A nanobody against a cytoplasmic cystatin

The target is a cytoplasmic cystatin from Acari, the mites and ticks, and the binder is a nanobody; residues are numbered sequentially along each chain.

Target sequence: MFASQVRPEVESRAGKTFAEFTPLKYKTQLVNGVNYFIKVRVGADQHIHIRAHKAFSGEVTFSAHQEDKSLEDEIVHFQ

Starting nanobody sequence: DVQLVESGGGLVQPGGSLRLSCAASESIADVSLMAWYRQGPGEQRELVAVIDDDGNTDYADSVKGRFTISRDNAKNMVYLLMSNLRPEDTAVYYCNRDDGRPWGQGTQVTVSS

The two are predicted to dock like this:
Amino acid sequence: MFASQVRPEVESRAGKTFAEFTPLKYKTQLVNGVNYFIKVRVGADQHIHIRAHKAFSGEVTFSAHQEDKSLEDEIVHFQ
Amino acid sequence: DVQLVESGGGLVQPGGSLRLSCAASESIADVSLMAWYRQGPGEQRELVAVIDDDGNTDYADSVKGRFTISRDNAKNMVYLLMSNLRPEDTAVYYCNRDDGRPWGQGTQVTVSS
Repeated sequence: MFASQVRPEVESRAGKTFAEFTPLKYKTQLVNGVNYFIKVRVGADQHIHIRAHKAFSGEVTFSAHQEDKSLEDEIVHFQ
Repeated sequence: DVQLVESGGGLVQPGGSLRLSCAASESIADVSLMAWYRQGPGEQRELVAVIDDDGNTDYADSVKGRFTISRDNAKNMVYLLMSNLRPEDTAVYYCNRDDGRPWGQGTQVTVSS
């Protein structure tokens, strides 16, 4: 899973350096390619959700994230 | 562990049709995305078609209108129906779940007169 490709941008936008960046599960949305909504463990009992887009060209870009997620929070299609 | 086995490739003339199959060893019903990729000689693997768990599909511009992806969750199968094939469609075709699992061997499609 390409989550590690976007880690530097996520950390930059969050203004943080995460202790880990472990993708746990994902959901998808088809939009001229694929939006991936990924639950990422970033520390002990610390999670974020990220949205990234994979174009049919193969290009992967970071779009948005949500902080302060729990392991149990359901992944939703957020903007 | 889930294995994906591609089949149905072959040699066809331009304008011809093929149906590729992707057989999964375990259920794909809960798999959010199934995808077909292809890799031409000396090229990087490129995304061709996607289908989500609701049945929505999308395609690379180069194949829109010619290729159709489908899935049969009861049979654990994903298909790629290819029509109006062109020489530039020549490639090894792979299916994958896009979840970090290894690639299969793929199935060769060769479009040549």

All structures here are computed models, and no laboratory measurement of affinity supports the outcomes, which are predictions too.

The first variant was p.Leu33Phe. Leu33 sits in CDR1 of the nanobody, where its side chain packed against the target's Thr28, Val34 and Tyr36. If the binder undergoes p.Leu33Phe, its complex with the target is predicted to form far less readily, so the starting design remained the best design so far. The model gave no reliable placement for Phe33, so its contacts cannot be read. A likely reason is size: the phenylalanine ring is bulkier than leucine and may not fit the same space.

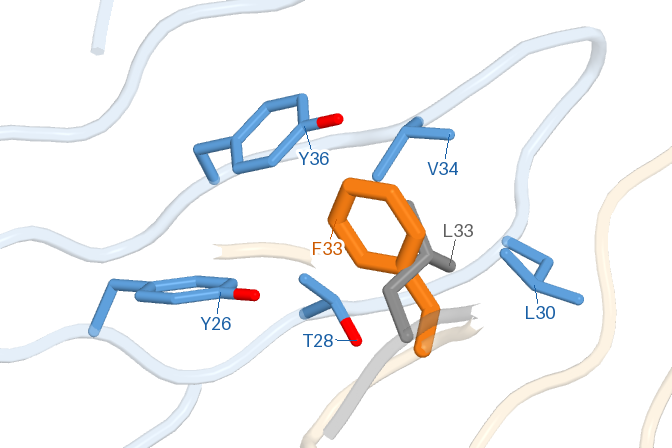
Close-up of p.Leu33Phe laid onto the earlier design's pose, with the old side chain in gray, the new one in orange and target residues Tyr26, Thr28, Leu30, Val34 and Tyr36 in blue. The close-ups each come from a single predicted structure, whose polar contacts are dashed; the text follows the consensus of the predictions, so the two can differ.

Next came p.Ser32Pro, one position earlier in CDR1. Ser32 packed against the target's Tyr26 and hydrogen-bonded with Thr28 through both its backbone and its side chain. In silico, the p.Ser32Pro variant's affinity improved over the best design so far, and the substitution was carried forward. Pro32 kept the Tyr26 contact and the backbone hydrogen bond to Thr28 but lost the side-chain hydrogen bonds, while the binder's Asp98 now also packed against the target's Tyr36. Proline's rigidity may help by holding the loop in a suitable shape.

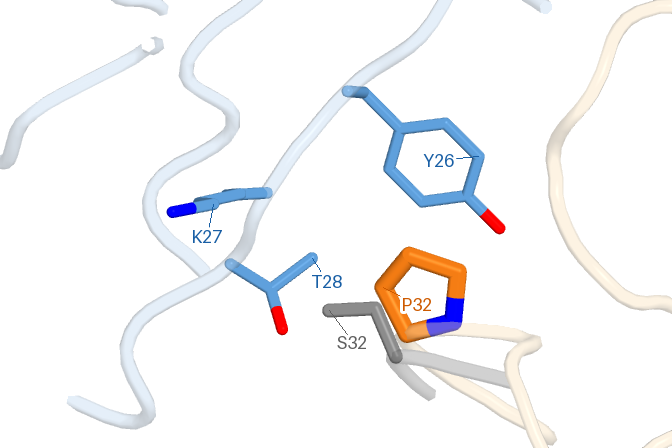
Close-up of p.Ser32Pro near target residues Tyr26, Lys27 and Thr28.

The third variant, p.Asp99Asn, changed a CDR3 residue that packed against the target's Tyr26. Variant p.Asp99Asn on the binder; predicted affinity decreased relative to the best design so far, and Asp99 was kept. Asn99 lost Tyr26 and only grazed the target's Met1. Elsewhere, the binder's Asp58 gained a contact with Leu30, but the backbone hydrogen bond from Pro32 to Thr28 disappeared. The lost contact with Tyr26 may account for part of the decline.

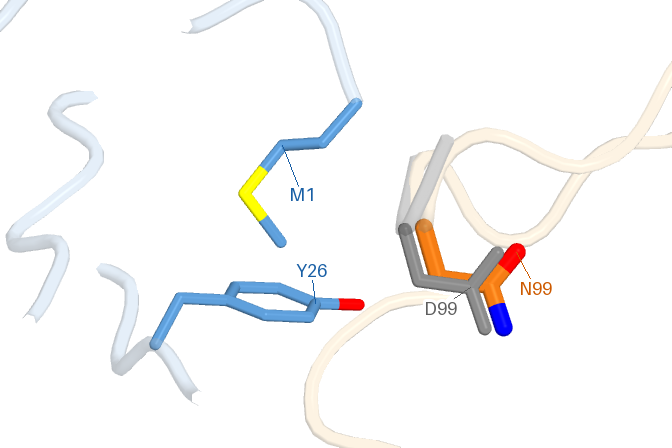
Close-up of p.Asp99Asn near target residues Met1 and Tyr26.

The fourth variant, p.Leu33Glu, returned to CDR1, where Leu33 still packed against the target's Thr28, Val34 and Tyr36. If the binder undergoes p.Leu33Glu, its complex with the target is expected to form far less readily; the substitution was dropped. Glu33 had no dependable modelled position. The probable difficulty is polarity, since a charged carboxylate is poorly suited to a place where leucine met the nonpolar side chain of Val34.

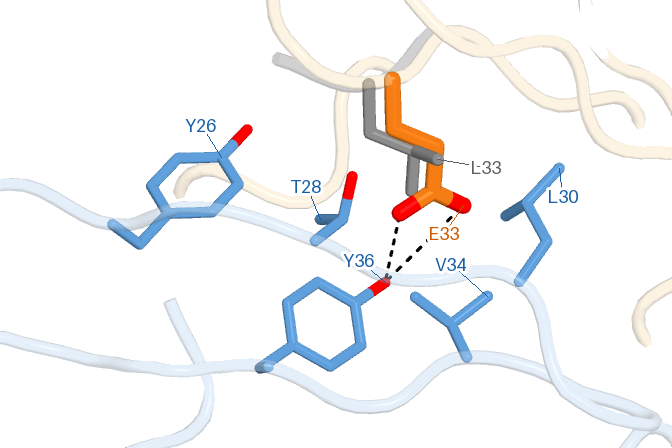
Close-up of p.Leu33Glu near target residues Tyr26, Thr28, Leu30, Val34 and Tyr36.

The fifth variant was p.Asp58Lys, in CDR2. In the best design so far, Asp58 packed against the target's Phe56. In silico, the p.Asp58Lys variant's affinity improved over the best design so far, and Lys58 was carried forward. Lys58 packed against the target's Leu30 instead. The binder's Leu47 gained a backbone-to-backbone hydrogen bond with Phe56, while Pro32 lost its backbone hydrogen bond to Thr28. Lysine's long hydrocarbon chain probably suits nonpolar Leu30 better than a short, charged aspartate would.

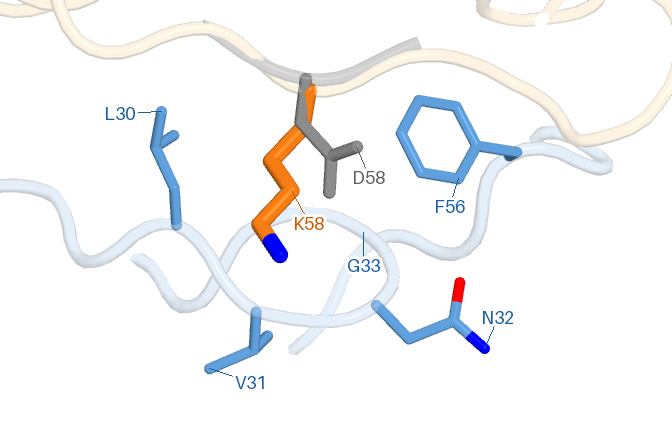
Close-up of p.Asp58Lys near target residues Leu30, Val31, Asn32, Gly33 and Phe56.

The sixth variant, p.Asp98Phe, replaced a CDR3 residue that formed a salt bridge with the target's Lys54 and both hydrogen-bonded to and packed against Tyr36. Variant p.Asp98Phe on the binder; predicted affinity decreased sharply relative to the best design so far, and Asp98 was retained. Phe98 packed against the target's Val34, and the whole pose shifted. Some contacts were gained, including Leu33 on Leu30, but Pro32 lost Tyr26, Leu33 lost Tyr36, and the binder's Tyr37 lost its hydrogen bond to Lys54. The likeliest reason is that phenylalanine has no charge with which to pair with Lys54.

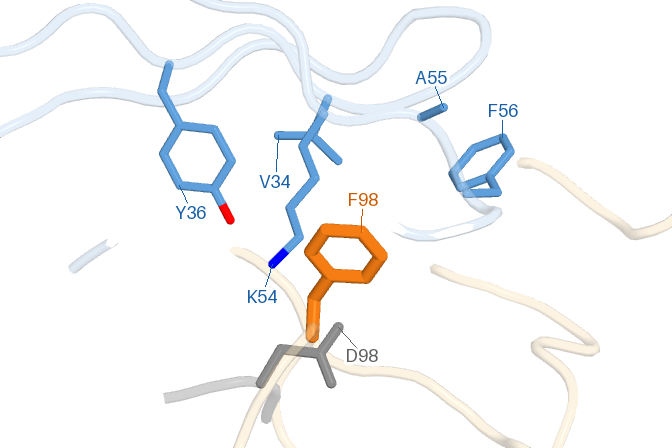
Close-up of p.Asp98Phe, with the old binder laid onto the new pose, near target residues Val34, Tyr36, Lys54, Ala55 and Phe56.

The seventh variant was p.Asn56Asp, in CDR2, where Asn56 made only marginal contact with the target's Leu30. If the binder undergoes p.Asn56Asp, its complex with the target is predicted to form about as readily; the best design so far was left unchanged. Asp56 made the same marginal contact. With so little touching the target before or after, a small effect is unsurprising.

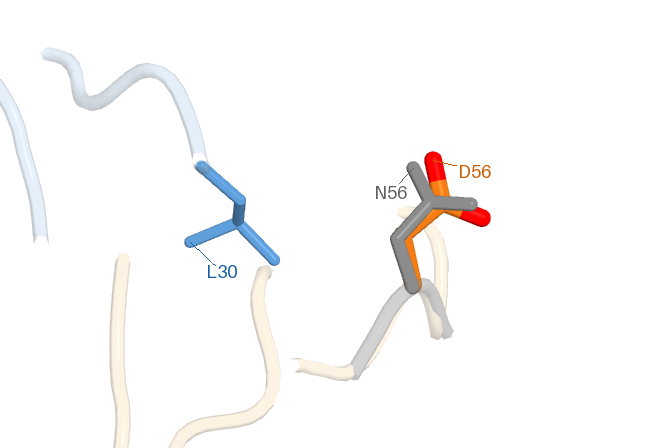
Close-up of p.Asn56Asp near target residue Leu30.

The eighth variant, p.Val50Lys, altered a CDR2 residue that packed against the target's Leu30 and Val34. In silico, the p.Val50Lys variant's affinity declined greatly relative to the best design so far, and Val50 stayed. Lys50 could not be placed with confidence. A charged amine probably fares badly where valine had met two nonpolar side chains.

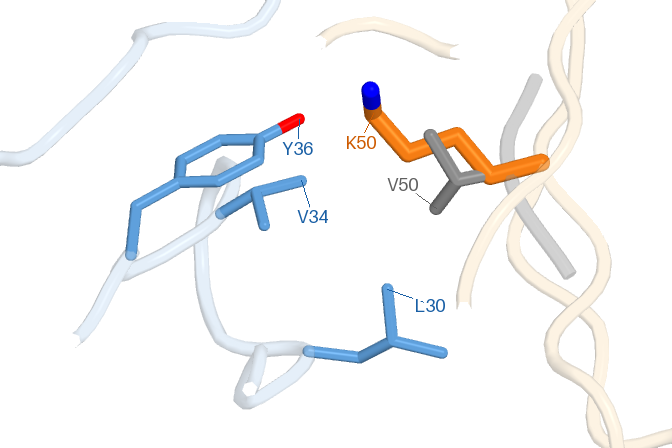
Close-up of p.Val50Lys near target residues Leu30, Val34 and Tyr36.

The ninth variant was p.Leu33Phe again, now in a binder that also carried Pro32 and Lys58. Leu33 had the same partners as before: the target's Thr28, Val34 and Tyr36. Variant p.Leu33Phe on the binder; predicted affinity decreased steeply relative to the best design so far, and Leu33 was kept. The model again offered no trustworthy position for Phe33. The two earlier substitutions had not made the larger ring acceptable, which is consistent with a limit on size.

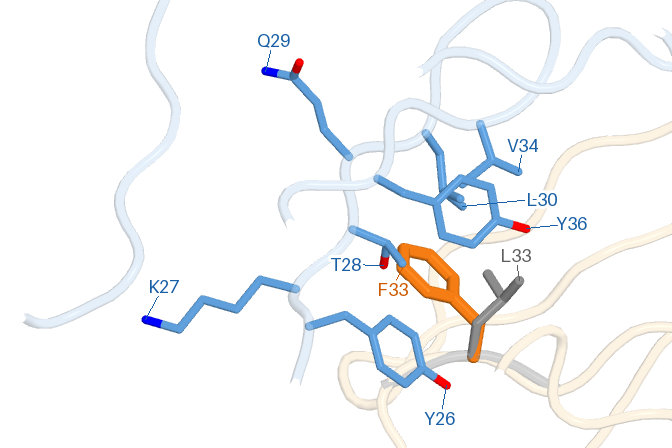
Close-up of p.Leu33Phe laid onto the earlier design's pose near target residues Tyr26, Lys27, Thr28, Gln29, Leu30, Val34 and Tyr36.

The tenth variant, p.Pro32Asp, changed the CDR1 proline, which packed against the target's Tyr26. If the binder undergoes p.Pro32Asp, its complex with the target is expected to form less readily, so Pro32 stayed. Asp32 packed against Lys27 and Thr28, and its side chain hydrogen-bonded with Thr28, including its backbone. These extra contacts do not explain the decline; losing proline's rigidity is one possible cause.

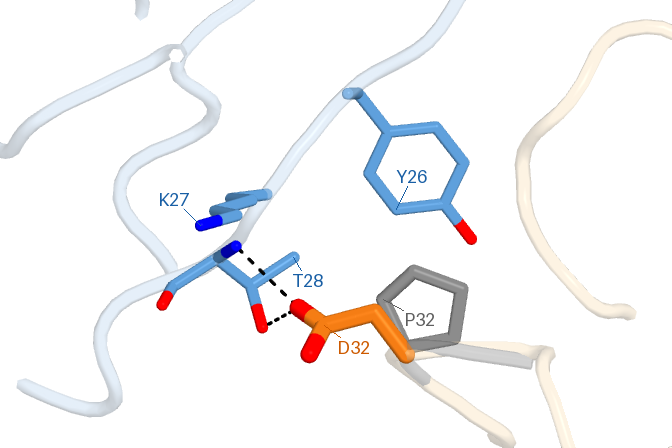
Close-up of p.Pro32Asp near target residues Tyr26, Lys27 and Thr28.

The eleventh variant, p.Pro32Val, tested a nonpolar side chain at the same position, again replacing the proline that rested on the target's Tyr26. In silico, the p.Pro32Val variant's affinity declined strongly relative to the best design so far, and the change was not kept. Val32 still packed against Tyr26, so the listed contact cannot explain the result. Valine lacks proline's ring, which again makes backbone rigidity a plausible factor.

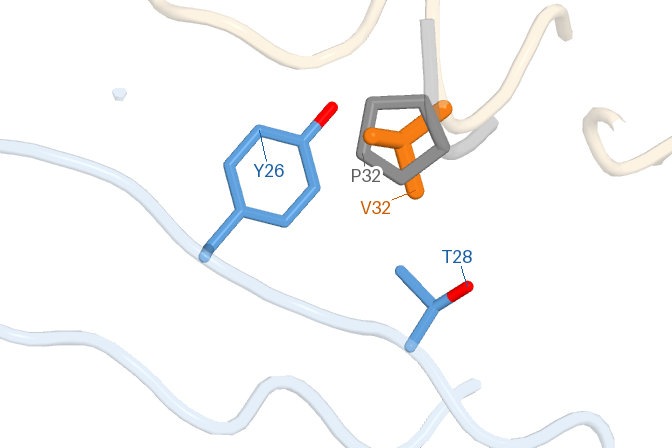
Close-up of p.Pro32Val near target residues Tyr26 and Thr28.

The twelfth variant, p.Pro32Tyr, put a large aromatic side chain in place of the same proline and its contact with the target's Tyr26. Variant p.Pro32Tyr on the binder; predicted affinity decreased markedly relative to the best design so far, and Pro32 was retained. Tyr32 had no reliable modelled position. Tyrosine is both larger and more flexible than proline, and either property could be at fault.

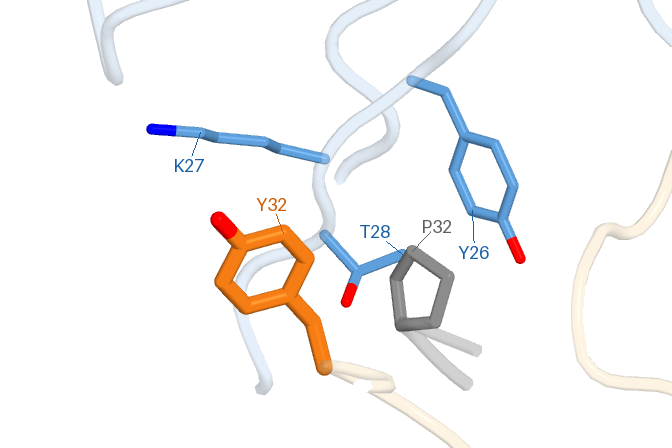
Close-up of p.Pro32Tyr near target residues Tyr26, Lys27 and Thr28.

The thirteenth variant combined two substitutions, p.Tyr59Arg/p.Arg97Asn. Tyr59, in CDR2, only brushed the target's Phe56, whereas Arg97, in CDR3, made a backbone hydrogen bond to Tyr26. If the binder undergoes p.Tyr59Arg/p.Arg97Asn, its complex with the target is predicted to form more readily, and both substitutions were carried forward. Arg59 still only brushed Phe56, and Asn97 kept the backbone hydrogen bond. The contacts therefore do not explain the gain, and the share due to each substitution is unknown.

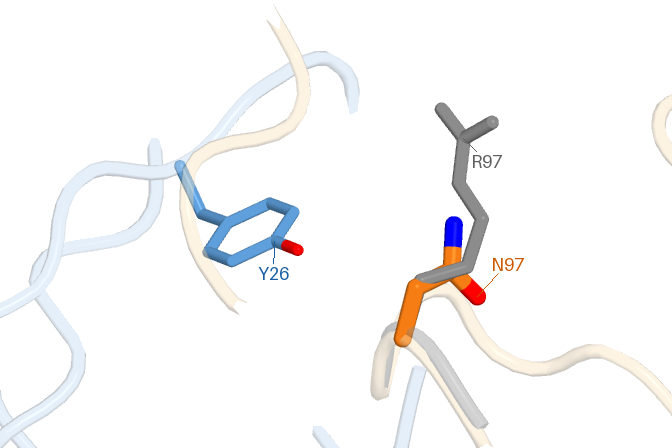
Close-up of p.Arg97Asn near target residue Tyr26.

The fourteenth variant was p.Asp99Ile/p.Gly100Glu, at neighboring CDR3 positions. In the best design so far, Asp99 shared a backbone-to-backbone hydrogen bond with the target's Met1, and Gly100 touched Met1 only lightly. In silico, the p.Asp99Ile/p.Gly100Glu variant's affinity was about on par with the best design so far, which was left as it stood. Ile99 packed against Tyr26, Tyr36 and Ile38. Glu100 packed against Met1, Ala3 and Pro23, and its side chain hydrogen-bonded to the backbone of Ala3. Why so many new contacts brought no predicted gain is unclear.

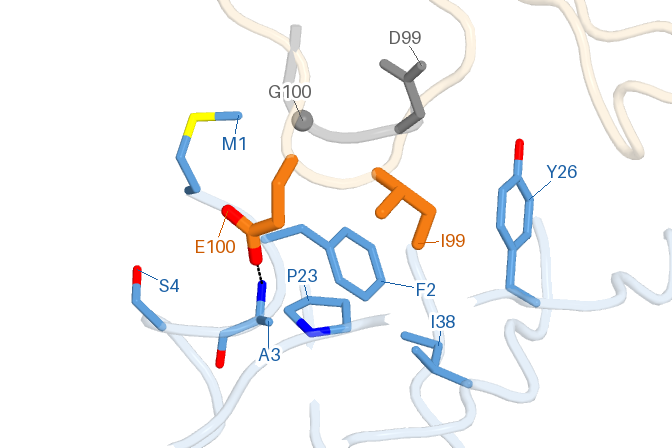
Close-up of p.Asp99Ile/p.Gly100Glu near target residues Met1, Phe2, Ala3, Ser4, Pro23, Tyr26 and Ile38.

The fifteenth variant, p.Leu33Pro, placed proline at the CDR1 position that packed against the target's Thr28, Val34 and Tyr36. Variant p.Leu33Pro on the binder; predicted affinity decreased severely relative to the best design so far, and Leu33 remained. Pro33 could not be placed reliably. Proline has a smaller, stiffer side chain than leucine and probably cannot fill the same space.

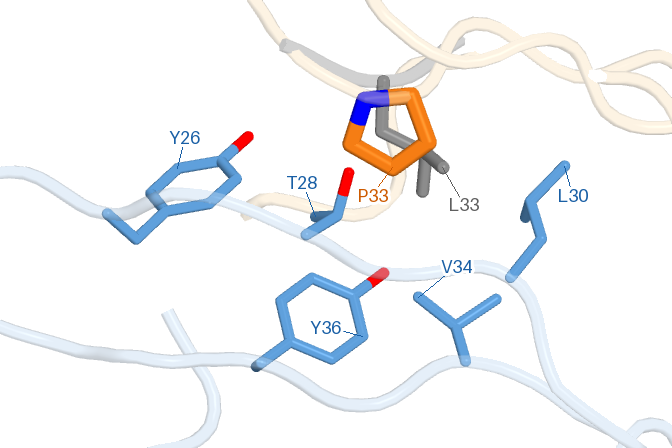
Close-up of p.Leu33Pro near target residues Tyr26, Thr28, Leu30, Val34 and Tyr36.

The sixteenth variant was p.Val31Tyr, in CDR1, where Val31 lightly touched the target's Tyr26. If the binder undergoes p.Val31Tyr, its complex with the target is expected to form about as readily; Val31 was kept. Tyr31 had no lasting contact with the target. The binder's Tyr37 also stopped packing against Lys54, and Asp99 lost its backbone hydrogen bond with Met1. Those losses would suggest a decline, so the contacts do not account for the unchanged prediction.

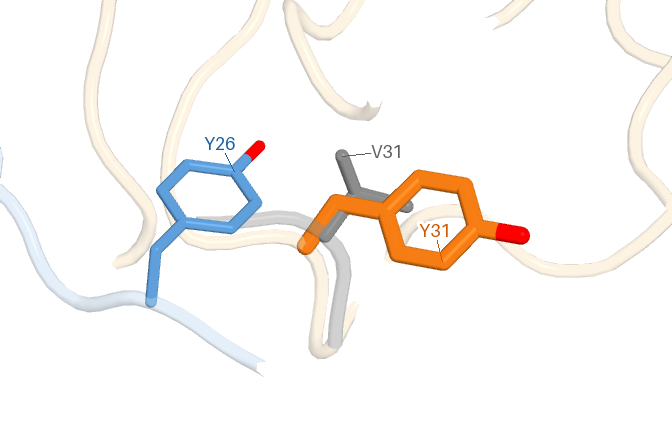
Close-up of p.Val31Tyr near target residue Tyr26.

The seventeenth variant, p.Arg101Met, affected a CDR3 residue that made slight contact with the target's Met1. In silico, the p.Arg101Met variant's affinity declined relative to the best design so far, and Arg101 stayed. Met101 had no stable contact with the target. The binder's Asp99 now packed against Met1 and Tyr26 but lost its backbone hydrogen bond with Met1, and Leu33 lost Tyr36. Because Arg101 itself touched so little, its effect may be indirect.

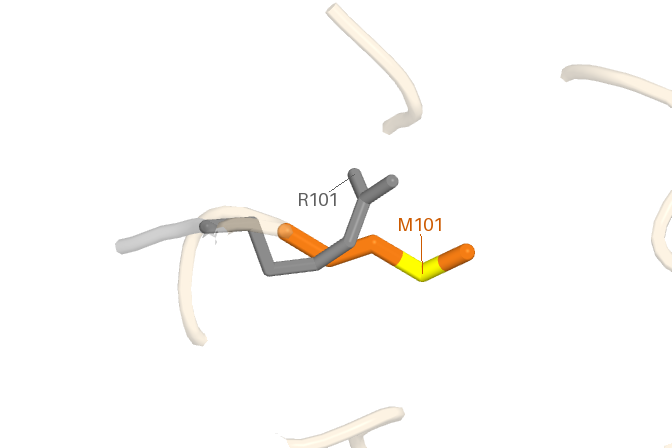
Close-up of p.Arg101Met, with no target residue close enough to be drawn.

The eighteenth variant paired p.Asp52Asn in CDR2 with p.Asp98Phe in CDR3. Asp52 packed against the target's Leu30; Asp98 formed the salt bridge with Lys54 and both packed against and hydrogen-bonded to Tyr36. Variant p.Asp52Asn/p.Asp98Phe on the binder; predicted affinity decreased drastically relative to the best design so far, and neither substitution was kept. Neither new residue had a dependable position. The earlier p.Asp98Phe variant had fared similarly on its own, so losing the charge at 98 is a likely contributor; the effect of p.Asp52Asn remains unknown.

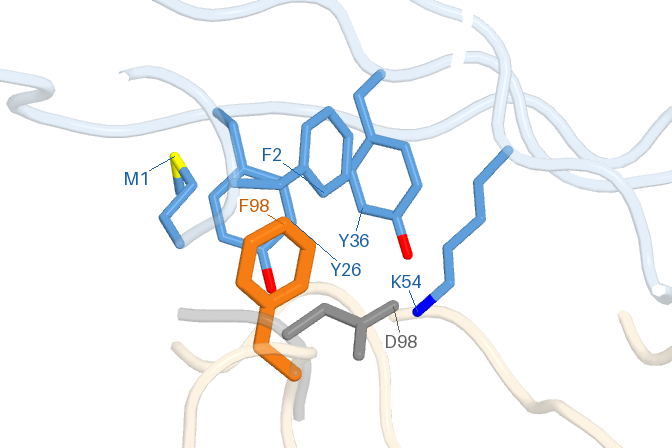
Close-up of p.Asp98Phe near target residues Met1, Phe2, Tyr26, Tyr36 and Lys54.

The nineteenth variant was p.Asp99Leu, in CDR3, where Asp99 shared a backbone-to-backbone hydrogen bond with the target's Met1. If the binder undergoes p.Asp99Leu, its complex with the target is predicted to form about as readily, so the best design so far was not replaced. Leu99 packed against Tyr26, and the hydrogen bond with Met1 was gone. The new nonpolar contact may roughly offset the lost bond.

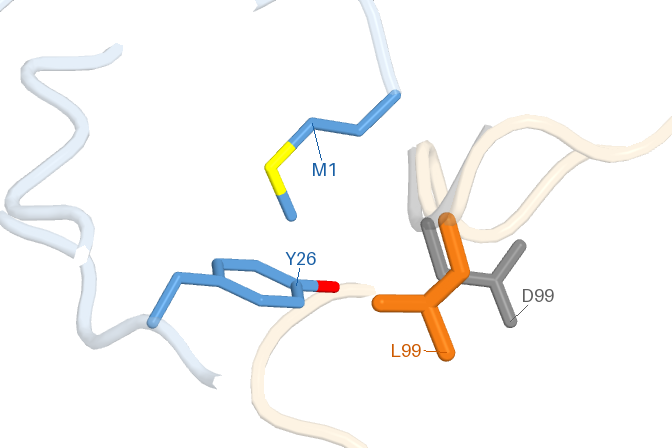
Close-up of p.Asp99Leu near target residues Met1 and Tyr26.

The best design overall was therefore the one reached with the thirteenth variant. It carries p.Ser32Pro/p.Asp58Lys/p.Tyr59Arg/p.Arg97Asn, and its predicted affinity is far better than that of the starting nanobody, although its modelled interface is only moderately confident.

Final nanobody sequence: DVQLVESGGGLVQPGGSLRLSCAASESIADVPLMAWYRQGPGEQRELVAVIDDDGNTKRADSVKGRFTISRDNAKNMVYLLMSNLRPEDTAVYYCNNDDGRPWGQGTQVTVSS

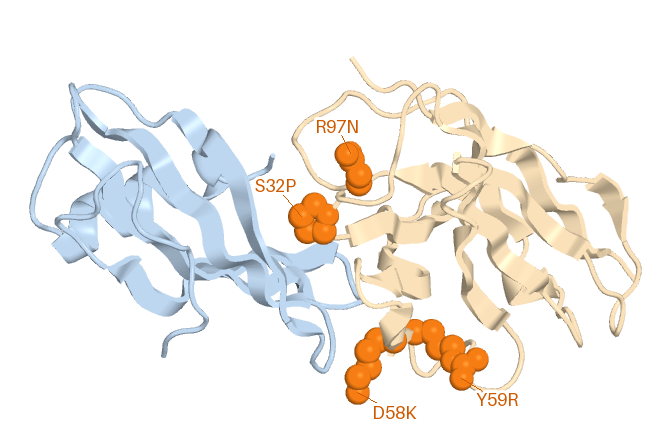
The whole final complex, with the target in pale blue, the binder in pale orange and the side chains that differ from the start as orange spheres.

For this target, the predictions favor a nonpolar center flanked by a negative charge. At binder position 33, leucine should stay: it meets the target's Thr28, Val34 and Tyr36, and phenylalanine, glutamate and proline were all predicted to be far worse. Position 50 favors a compact nonpolar residue such as valine against Leu30 and Val34, and lysine there should be avoided. Position 98 favors aspartate, which pairs with Lys54 and hydrogen-bonds to Tyr36; phenylalanine fared badly both alone and in combination.

At position 32, proline was predicted to be better than serine, aspartate, valine and tyrosine, even though serine and aspartate made more hydrogen bonds. Counting contacts is therefore a poor guide there, and rigidity is only a probable explanation. At position 58, lysine lying against Leu30 was favored over aspartate, the only alternative tried.

The edge of the interface is more tolerant. Position 99 accepted leucine, and also isoleucine when paired with glutamate at 100, without a clear change, whereas asparagine looked worse in an earlier background. Tyrosine at 31 and aspartate at 56 made little predicted difference. Arginine is favored over methionine at 101, though it barely contacts the target. Arginine at 59 and asparagine at 97 are favored only as a pair, since they were never separated.